# Fitting an antibody to an acidic face of a PepSY domain

How does a binder grip a surface where exposed hydrocarbon lies among carboxylates? Covering nonpolar side chains is favourable, but stripping water from neighbouring acids is costly unless polar partners replace it. A PepSY domain-containing protein from Bacillaceae poses this problem to an antibody Fv.

Target sequence: MQIGTRIIYNPYTGYVLNNSLYQMEGALRDDLRPDKIEFIDLPYGYNENHFDTAIEYHVDVETKTIVVDAYIDPETGEIVYNNTAKP

Starting antibody: VH: EVQLVESGGALVQPGRSLRLSCAASGFTFSNYFMHWVRQAPGKGLEWVSGIIRTSNKAGYADSVKGRFTISRDNAKNSLYLQVNSLRAEDTALYYCVKMYVGLDYYGRAVVYFDYWGQGTLVTVSS VL: DIVMTQFPLSLPVTPGEPASISCRSSQSLQYPDRPIYLDWYLQKPGQSPQLLIYLVSNRFSGVPDRFSGSGSGTDFTLKISRVEAEDVGVYYCMQGLGRPTFGQGTRLEIK

In silico complex, binder last:
Amino acid sequence: MQIGTRIIYNPYTGYVLNNSLYQMEGALRDDLRPDKIEFIDLPYGYNENHFDTAIEYHVDVETKTIVVDAYIDPETGEIVYNNTAKP
Amino acid sequence: EVQLVESGGALVQPGRSLRLSCAASGFTFSNYFMHWVRQAPGKGLEWVSGIIRTSNKAGYADSVKGRFTISRDNAKNSLYLQVNSLRAEDTALYYCVKMYVGLDYYGRAVVYFDYWGQGTLVTVSS
Amino acid sequence: DIVMTQFPLSLPVTPGEPASISCRSSQSLQYPDRPIYLDWYLQKPGQSPQLLIYLVSNRFSGVPDRFSGSGSGTDFTLKISRVEAEDVGVYYCMQGLGRPTFGQGTRLEIK
């Protein structure tokens, strides 16, 4: 049985909370500790169909959909930013 | 435990072809961009090629473009490099490399080469 | 391509002393409000490269705290506060903003 991916996010900002396992030093900012969380569930294979180049993304809190903010251009190998007016 | 095991390197004459392979384990292979990086004997590191999470698009260093083809088989957790029309300057140890992708706590992309295989040696000599 | 230039290329160090390696990029790696994709690798004799520092200053898992990274724009530095015998090898900087490119390497040796 193949199980998809749950994306947990800050419902005020759309920032994804469970995408990284890296450790942080310093004080945890308040906007990374919302008083509630929300989630969306992506089907199995979503990465291969919708995230083949993506490296940075968030959740649009109005539509509850994934928005890609940056990707690697496969031909040039460069990091490309889709939206320079990011909140 | 992440493991990357390359194979297929050999001693060959100029103009010949080889197929390099990399067997991956210890992580969900299809979630990650994969790369080949080479190192000529006694020299530094040179990026050769990279492939997105699927096998349909890839990038190449100018020195190998048109001669090398990267591919992947996500069902077999395997990365490949077809190396054609080999030249003496292609002599190198070829590394299979995993690229970590994640987000920091501000939602910004974190990418780096986190694991490298042991390499497979290609020697091109008359 | 973004050219990465390291100096010095050879660095003999007495055990217990500090070491410093510089890396310069041919163009700025810095965008407003974006991470700086500048990493450091160590290749010990006979081994594959291993990640030390990512995004300028973050130590990778298992890397001793005597290693630190800093820098911005085009100028970056790796420091070792007290060199140990196990630190011998070739150090490479790499940028990941464009097509990945490496510095020439800095050979650290115990004198």
């Amino acid at each position: 049985m193949q199980i998809g991916t749950r994306i947990i996010y800050n419902p005020y900002t759309g920032y994804v909370l469970n995408n990284s396992l890296y450790q942080m030093e310093g004080a945890l900012r308040d906007d990374l500790r919302p008083d509630k969380i929300e989630f969306i569930d992506l089907p199995y294979g979503y990465n291969e169909n919708h995230f083949d180049t993506a490296i940075e993304y968030h959740v649009d809190v109005e539509t509850k959909t994934i928005v890609v903010d940056a990707y690697i251009d496969p031909e040039t190998g460069e990091i490309v930013y889709n939206n320079t007016a990011k909140p | 435990e992440v493991q990357l095991v390359e194979s297929g390197g050999a001693l060959v004459q100029p103009g010949r072809s080889l197929r390099l392979s990399c067997a991956a384990s210890g992580f969900t292979f299809s979630n990650y961009f994969m790369h080949w990086v080479r190192q000529a004997p006694g020299k530094g590191l040179e990026w050769v090629s990279g492939i997105i999470r699927t096998s349909n698009k890839a990038g190449y260093a100018d020195s190998v473009k048109g001669r090398f083809t990267i591919s992947r088989d996500n069902a077999k957790n395997s990365l490949y490099l077809q190396v054609n029309s080999l030249r003496a300057e292609d002599t190198a140890l070829y590394y299979c490399v995993k690229m970590y992708v994640g987000l920091d706590y501000y939602g910004r992309a974190v990418v780096y080469f986190d694991y490298w295989g042991q390499g497979t040696l290609v020697t091109v000599s008359s | 391509d973004i050219v990465m230039t390291q100096f010095p290329l050879s660095l003999p160090v007495t055990p217990g002393e500090p070491a410093s390696i510089s890396c310069r990029s041919s163009q700025s790696l810095q965008y407003p409000d974006r991470p700086i994709y500048l990493d450091w690798y160590l290749q010990k004799p006979g081994q594959s490269p291993q990640l030390l520092i990512y995004l300028v200053s973050n130590r990778f898992s298992g890397v001793p705290d005597r290693f630190s990274g800093s820098g911005s724009g085009t100028d970056f530095t790796l420091k070792i506060s007290r060199v140990e015998a196990e630190d011998v090898g070739v150090y490479y900087c790499m940028q990941g903003l464009g097509r990945p490119t490496f510095g020439q390497g800095t050979r650290l040796e115990i004198k």

All structures and binding changes here come from a model's predictions, not from measurement. Numbering is sequential along each chain, and the starting antibody is the first running best.

## The light-chain edge and neighbouring heavy-chain loops

How would a variant carrying heavy-chain Thr54Arg and Val101Pro with light-chain Arg34Glu fare? Thr54 touches target Glu48, Val101 touches target Ile55, and Arg34 salt-bridges target Glu56 beside Tyr81.

Likely worse than the start. The model cannot place it reliably, so its contacts are unknown. Glutamate could repel target Glu56, and proline could distort heavy-chain CDR3.

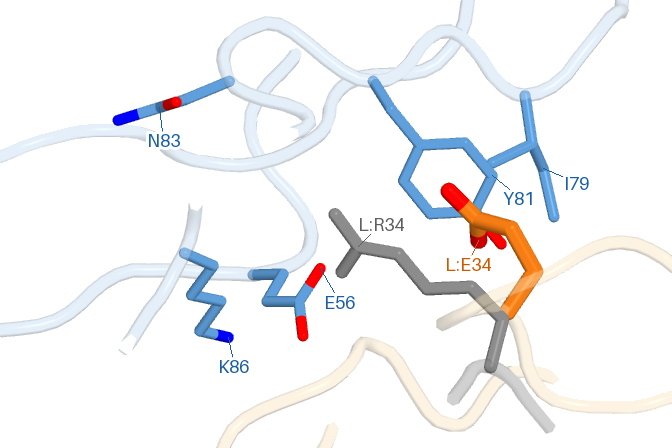
Light-chain Arg34Glu is overlaid on the earlier pose near target Glu56 and Tyr81, with the old side chain gray, the new orange and target residues blue. Here and below, any dashes link polar atoms that lie close in one sampled model; the text goes by what most predictions agree on, which may be fewer bonds.

Should heavy-chain Ala58Gly and Asp104Asn enhance or reduce affinity? Ala58 grazes target Pro74 and Glu75, while Asp104 has no lasting partner.

They are expected to enhance it, and both enter the running best. Neither gains contacts, but heavy-chain Thr54 and Ser55 now hydrogen-bond to target Asp52. Glycine may let their loop settle, or shedding a negative charge may suit the acidic target.

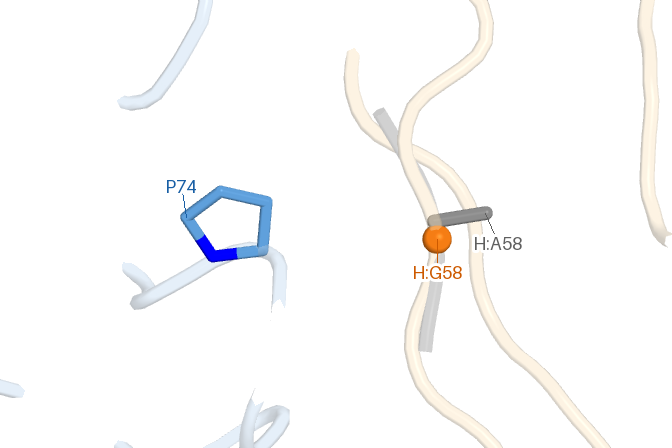
Heavy-chain Ala58Gly is shown beside target Pro74.

What do light-chain Ser28Phe and Arg99Asn do to complex formation? Ser28 makes no consistent contact, while Arg99 hydrogen-bonds to the backbone of target Thr76.

It is predicted to be disfavoured. Phe28 finds no partner, and Asn99 only brushes target Thr76 and Gly77. The lost hydrogen bond may contribute.

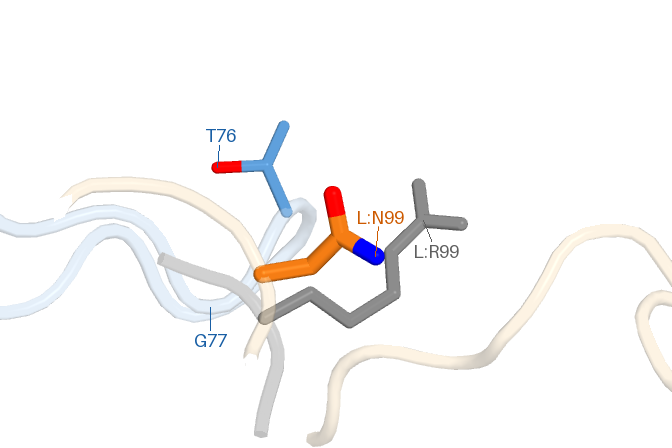
Light-chain Arg99Asn appears with target Thr76 and Gly77.

Does heavy-chain Gly59Arg with light-chain Arg99Leu raise binding? Gly59 shares a backbone hydrogen bond with target Pro74, and Arg99 bonds to target Thr76.

No, predicted binding falls sharply. Arg59 and Leu99 touch those partners without the hydrogen bonds, the antibody shifts, and heavy-chain Arg53 loses bonds to the target backbone at Phe51 and Asp52. Position 59 may lack room for a long side chain.

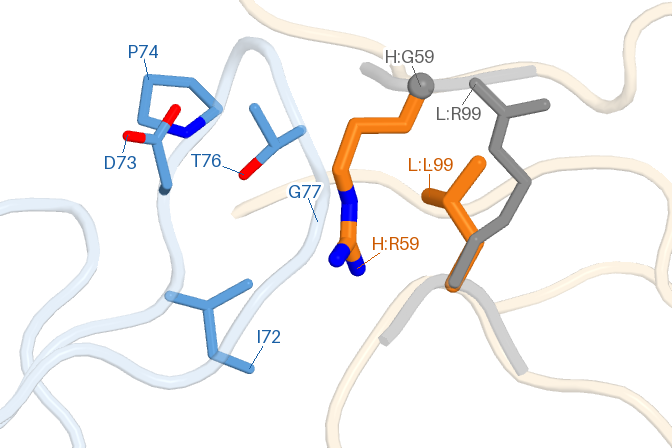
Heavy-chain Gly59Arg and light-chain Arg99Leu appear near target Pro74 and Thr76, with the old binder overlaid on the new pose.

Would light-chain Tyr31Glu and Arg99Thr push affinity up or down? Tyr31 rests against target Tyr81, and Arg99 bonds to target Thr76.

Neither, the model suggests, so the running best stands. Thr99 preserves the hydrogen bond, which may explain the tolerance. Glu31 disengages and light-chain Arg34 loses its salt bridge, so neither contact appears indispensable.

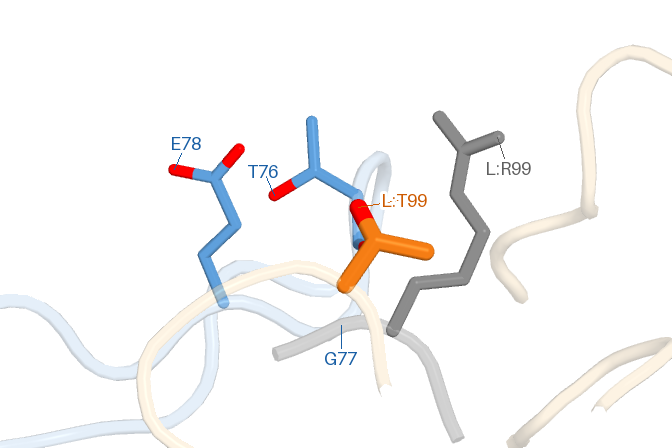
Light-chain Arg99Thr is drawn with target Thr76, Gly77 and Glu78.

How would heavy-chain Thr54His with light-chain Tyr31Asp and Arg34Tyr compare with the running best? Thr54 hydrogen-bonds to target Asp52, Tyr31 touches target Tyr81, and Arg34 pairs with target Glu56.

Likely worse. His54 keeps the backbone bond but loses the side-chain bond, Asp31 scarcely reaches its partner, and Tyr34 trades the salt bridge for a hydrogen bond. These losses may add up.

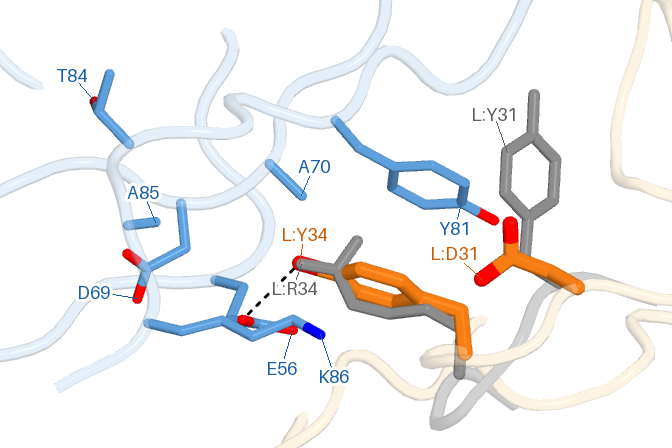
Light-chain Arg34Tyr and Tyr31Asp appear near target Glu56 and Tyr81.

## Heavy-chain CDR2 and CDR3 around target Thr53 and Ile55

Are heavy-chain Ile52Gly and Val111Leu affinity-enhancing or affinity-reducing? Ile52 lies against target Asp52, Thr53 and Pro74, and Val111 against target Ile55.

They are expected to be reducing. Leu111 additionally reaches target Ile79, but Gly52 gives up most of isoleucine's contact, probably leaving a gap.

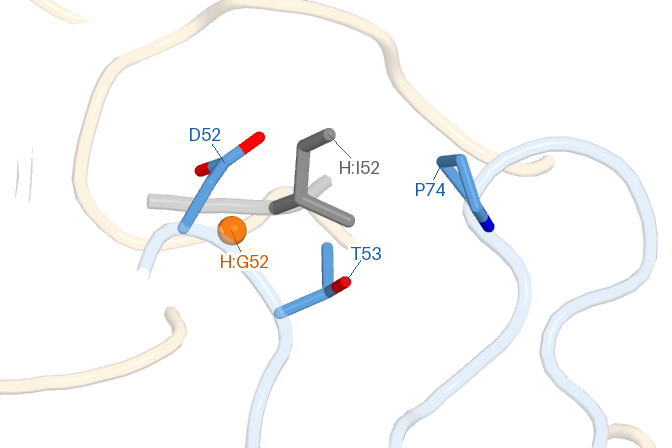
Heavy-chain Ile52Gly is shown with target Asp52, Thr53 and Pro74.

Can you predict how heavy-chain Leu103Ala and Tyr112Glu affect complex formation? Leu103 nestles among target Val16, Glu56 and Tyr57, while Tyr112 has no regular partner.

The complex is predicted to be disfavoured. Ala103 merely skims target Asn19 and Met24, and Glu112 stays unengaged. Lost hydrophobic burial and added negative charge are both plausible causes.

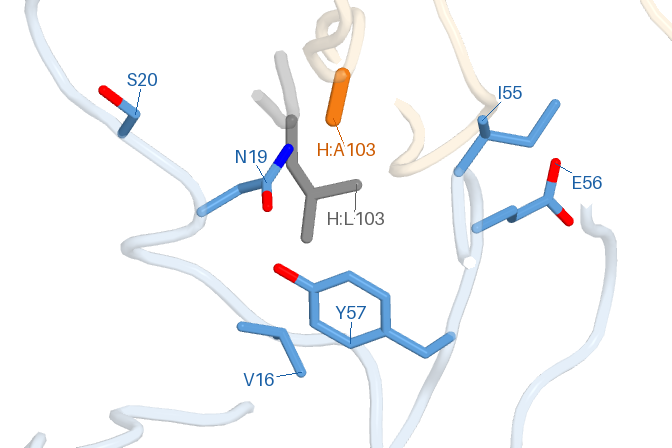
Heavy-chain Leu103Ala appears with target Val16, Glu56 and Tyr57.

Do heavy-chain Ile52Arg and Ala109Ile raise binding? Ile52 covers target Thr53 and its neighbours, while Ala109 touches target Ile55 and bonds through its backbone to target Glu56.

They do not; predicted binding is far lower, and no dependable arrangement emerges. Without contacts to inspect, crowding by either larger side chain is only a guess.

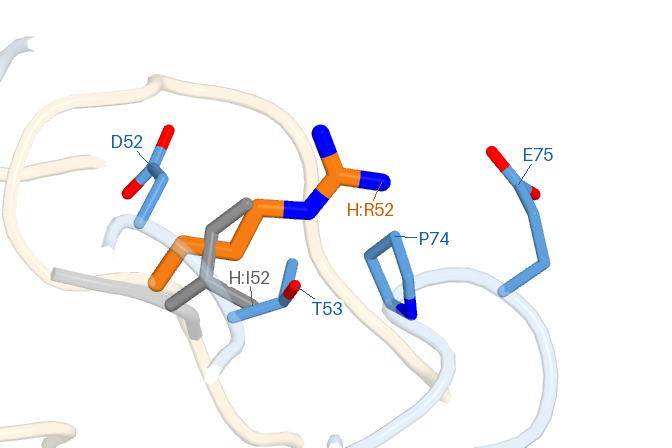
Heavy-chain Ile52Arg is overlaid on the earlier pose near target Asp52, Thr53 and Pro74.

Which way would you expect heavy-chain Ile52Val and Tyr106Gly to move affinity? Ile52 contacts target Asp52, Thr53 and Pro74, and Tyr106 leans on target Arg29 and Leu32.

Neither way in the prediction, and the pair is not kept. Val52 retains isoleucine's partners, so a smaller hydrophobic residue seems adequate. Gly106 loses the ring's contacts, suggesting they contribute little.

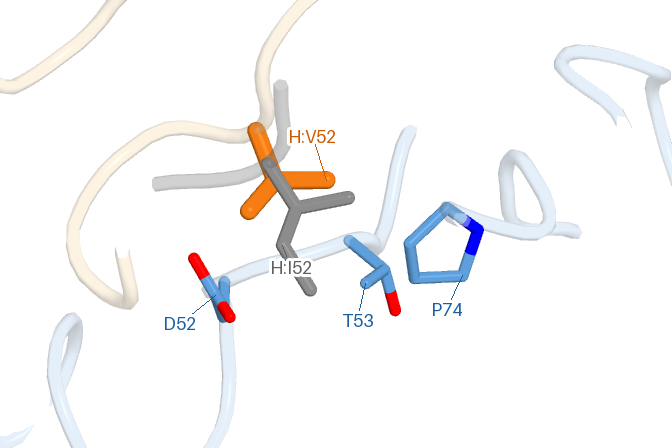
Heavy-chain Ile52Val is drawn beside target Asp52, Thr53 and Pro74.

Were the binder to carry heavy-chain Lys57Met and Gly58Ser, how would it fare? Both existing residues lightly touch target Pro74.

Likely worse than the running best. Met57 sits more firmly against the proline, but heavy-chain Thr54 and Ser55 lose hydrogen bonds to target Asp52. Those bonds arrived alongside Gly58, so glycine may permit the loop shape they need.

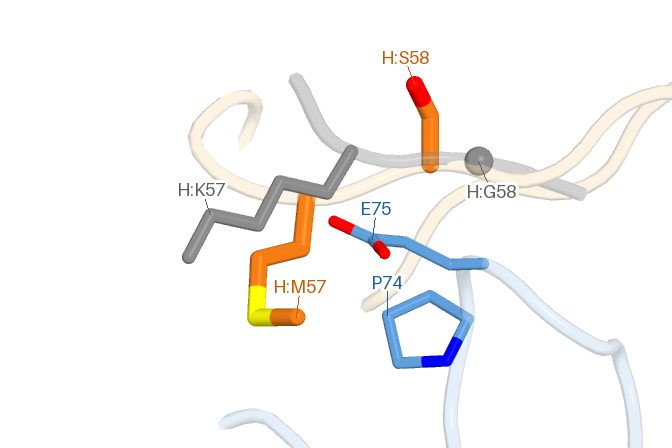
Heavy-chain Lys57Met and Gly58Ser appear with target Pro74 and Glu75.

Should heavy-chain Ile52Met, Val111Leu and Tyr112Arg enhance or reduce affinity? Ile52 meets target Asp52, Thr53 and Pro74, Val111 meets target Ile55, and Tyr112 lacks a stable contact.

A large enhancement is expected, and all three join the running best. Met52 extends to target Ile72, Leu111 reaches target Ile79, and Arg112 salt-bridges target Glu25. Heavy-chain Arg53 also gains target Tyr22. Fuller packing and charge pairing may both help, though their shares cannot be separated.

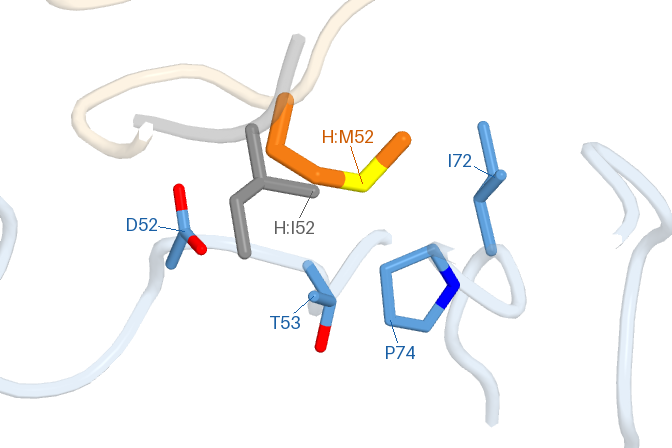
Heavy-chain Ile52Met is shown with target Asp52, Thr53, Ile72 and Pro74.

## The CDR1 loops and the heavy-chain centre

What happens to complex formation with heavy-chain Ser30Tyr, Gly58Arg and Val101Phe? Ser30 hydrogen-bonds to target Glu48, Gly58 now shares a backbone bond with target Pro74, and Val101 touches target Ile55.

It is predicted to be strongly disfavoured. Both hydrogen bonds vanish. Phe101 adds contact with target Leu21, but heavy-chain Arg53 loses target Tyr22. Added bulk probably disturbs a close fit, though any of these replacements could be responsible.

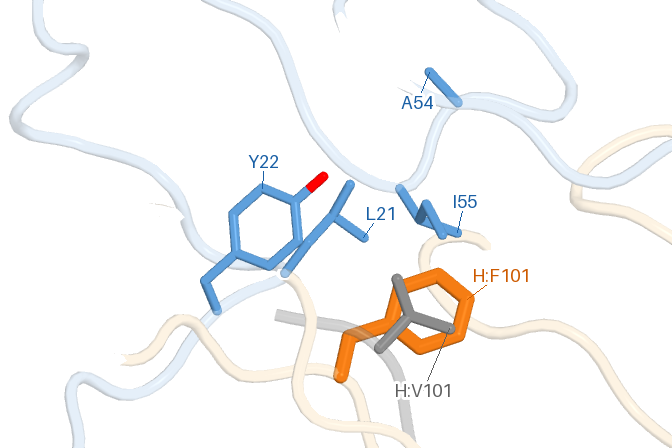
Heavy-chain Val101Phe appears among target Leu21, Tyr22 and Ile55.

Does heavy-chain Asn31His with light-chain Tyr31Lys raise binding? The asparagine hydrogen-bonds to target Asn47, and the tyrosine lies against target Tyr81.

It does in the model, and both are carried forward. Histidine touches target Asn47 and hydrogen-bonds to target Glu48. Lysine keeps the contact with target Tyr81 while adding positive charge opposite an acidic protein. Either could account for the gain.

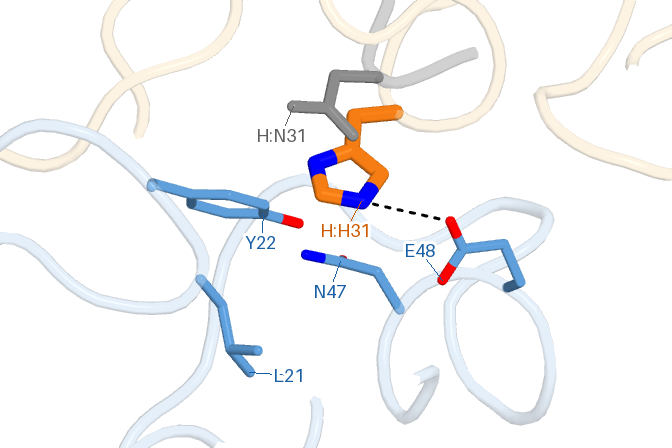
Heavy-chain Asn31His is drawn with target Asn47 and Glu48.

Do you think heavy-chain Lys57Phe, Tyr106Met and Ala109Asn push affinity up or down? Lys57 touches target Pro74, Tyr106 touches target Leu32, and Ala109 fits against target Ile55 and Glu56.

Far down, by prediction. Phe57 hardly meets the proline, Met106 switches to target Arg29, and Asn109 loses target Ile55 and the backbone bond to target Glu56. As with isoleucine, position 109 may be too cramped, although neither variant isolates it.

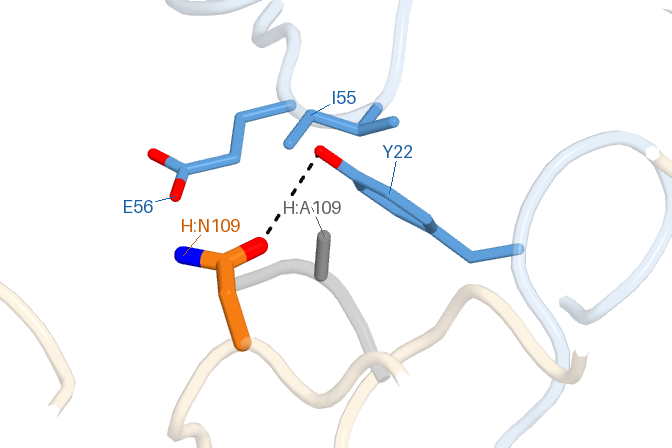
Heavy-chain Ala109Asn appears with target Tyr22, Ile55 and Glu56.

How would heavy-chain His31Asn and Thr54Val fare? His31 engages target Asn47 and Glu48, while Thr54 bonds to target Asp52 through both backbone and hydroxyl.

Likely on par with the running best, which stays. Asn31 bonds to target Asn47 again, and Val54, shaped like threonine, keeps the backbone bond. The hydroxyl and the histidine both seem dispensable, hinting that light-chain Lys31 contributes to the earlier gain.

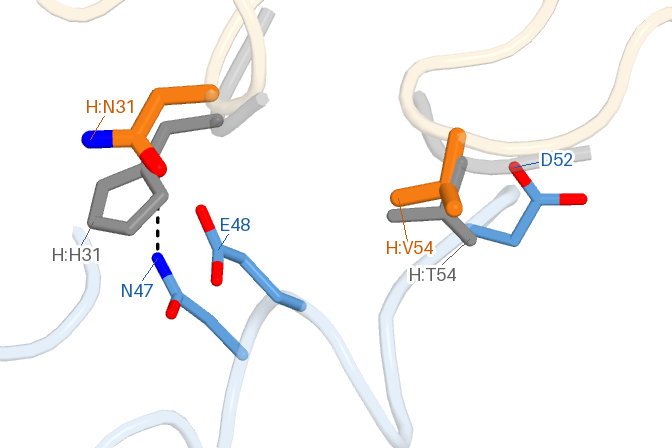
Heavy-chain Thr54Val and His31Asn are shown near target Asn47, Glu48 and Asp52.

Are heavy-chain His31Asn, Met52Gly and Arg112Tyr enhancing or reducing? His31 bonds to target Glu48, Met52 covers target Asp52, Thr53 and Pro74, and Arg112 pairs with target Glu25.

They are expected to reduce affinity greatly. Gly52 keeps only faint contact, Tyr112 loses the salt bridge, and the antibody repositions. Since Asn31 is tolerated in the preceding variant, positions 52 and 112 are the likelier causes.

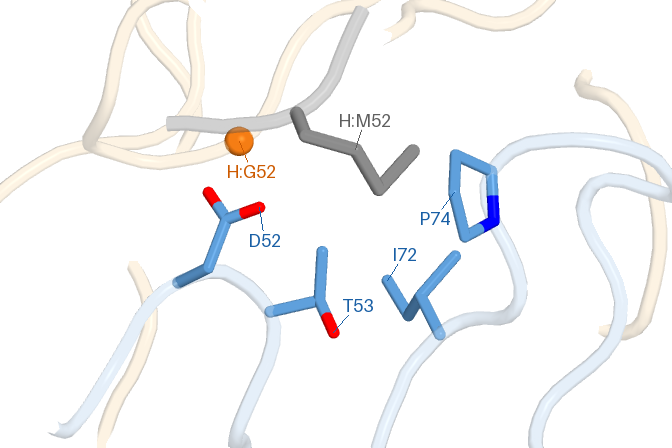
Heavy-chain Met52Gly appears with target Asp52, Thr53, Ile72 and Pro74.

What would you predict for complex formation with heavy-chain Arg53Trp and Leu103Met? Arg53 hydrogen-bonds to target Tyr22, Phe51, Asp52 and Ala54, while Leu103 sits among target Val16, Tyr22, Met24, Glu56 and Tyr57.

It is computed to be disfavoured. Met103 retains leucine's contacts. Trp53 keeps its bonds to the target backbone but loses the one to Tyr22, and heavy-chain His31 disengages. This points tentatively to the tryptophan.

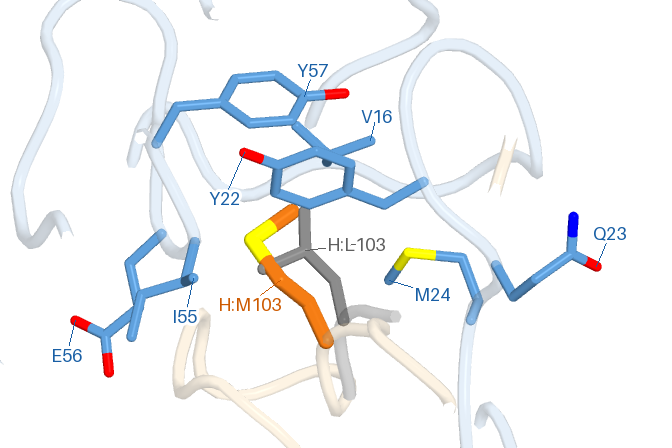
Heavy-chain Leu103Met is drawn among target Val16, Tyr22, Met24 and Tyr57.

## The whole interface

The overall best carries heavy-chain Asn31His, Ile52Met, Ala58Gly, Asp104Asn, Val111Leu and Tyr112Arg, plus light-chain Tyr31Lys. It is predicted to bind far better than the start, with a confidently modelled interface.

Final antibody: VH: EVQLVESGGALVQPGRSLRLSCAASGFTFSHYFMHWVRQAPGKGLEWVSGIMRTSNKGGYADSVKGRFTISRDNAKNSLYLQVNSLRAEDTALYYCVKMYVGLNYYGRAVLRFDYWGQGTLVTVSS VL: DIVMTQFPLSLPVTPGEPASISCRSSQSLQKPDRPIYLDWYLQKPGQSPQLLIYLVSNRFSGVPDRFSGSGSGTDFTLKISRVEAEDVGVYYCMQGLGRPTFGQGTRLEIK

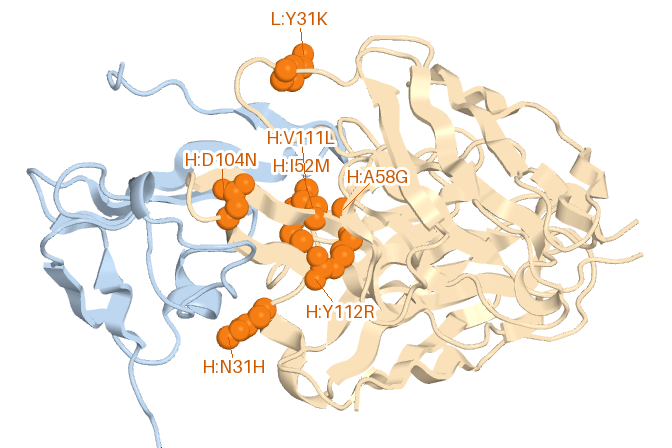
The final complex shows the target in pale blue, the binder in pale orange and side chains that differ from the start as orange spheres.

Because replacements come in groups, the preferences of single positions remain inferences. In heavy-chain CDR2, the predictions favour methionine or another aliphatic residue at 52 against target Thr53 and Pro74, arginine at 53, and glycines at 58 and 59. In heavy-chain CDR3, they favour a substantial hydrophobic residue at 103, compact Val101 and Ala109 with Leu111 around target Ile55, and arginine at 112 opposite target Glu25.

On the light chain, they favour Lys31 and Arg34 near target Tyr81 and Glu56, and arginine or threonine at 99 beside target Thr76. They generally disfavour adding acidic residues, cutting heavy-chain 52 to glycine or 103 to alanine, and enlarging heavy-chain 58, 59 or 109.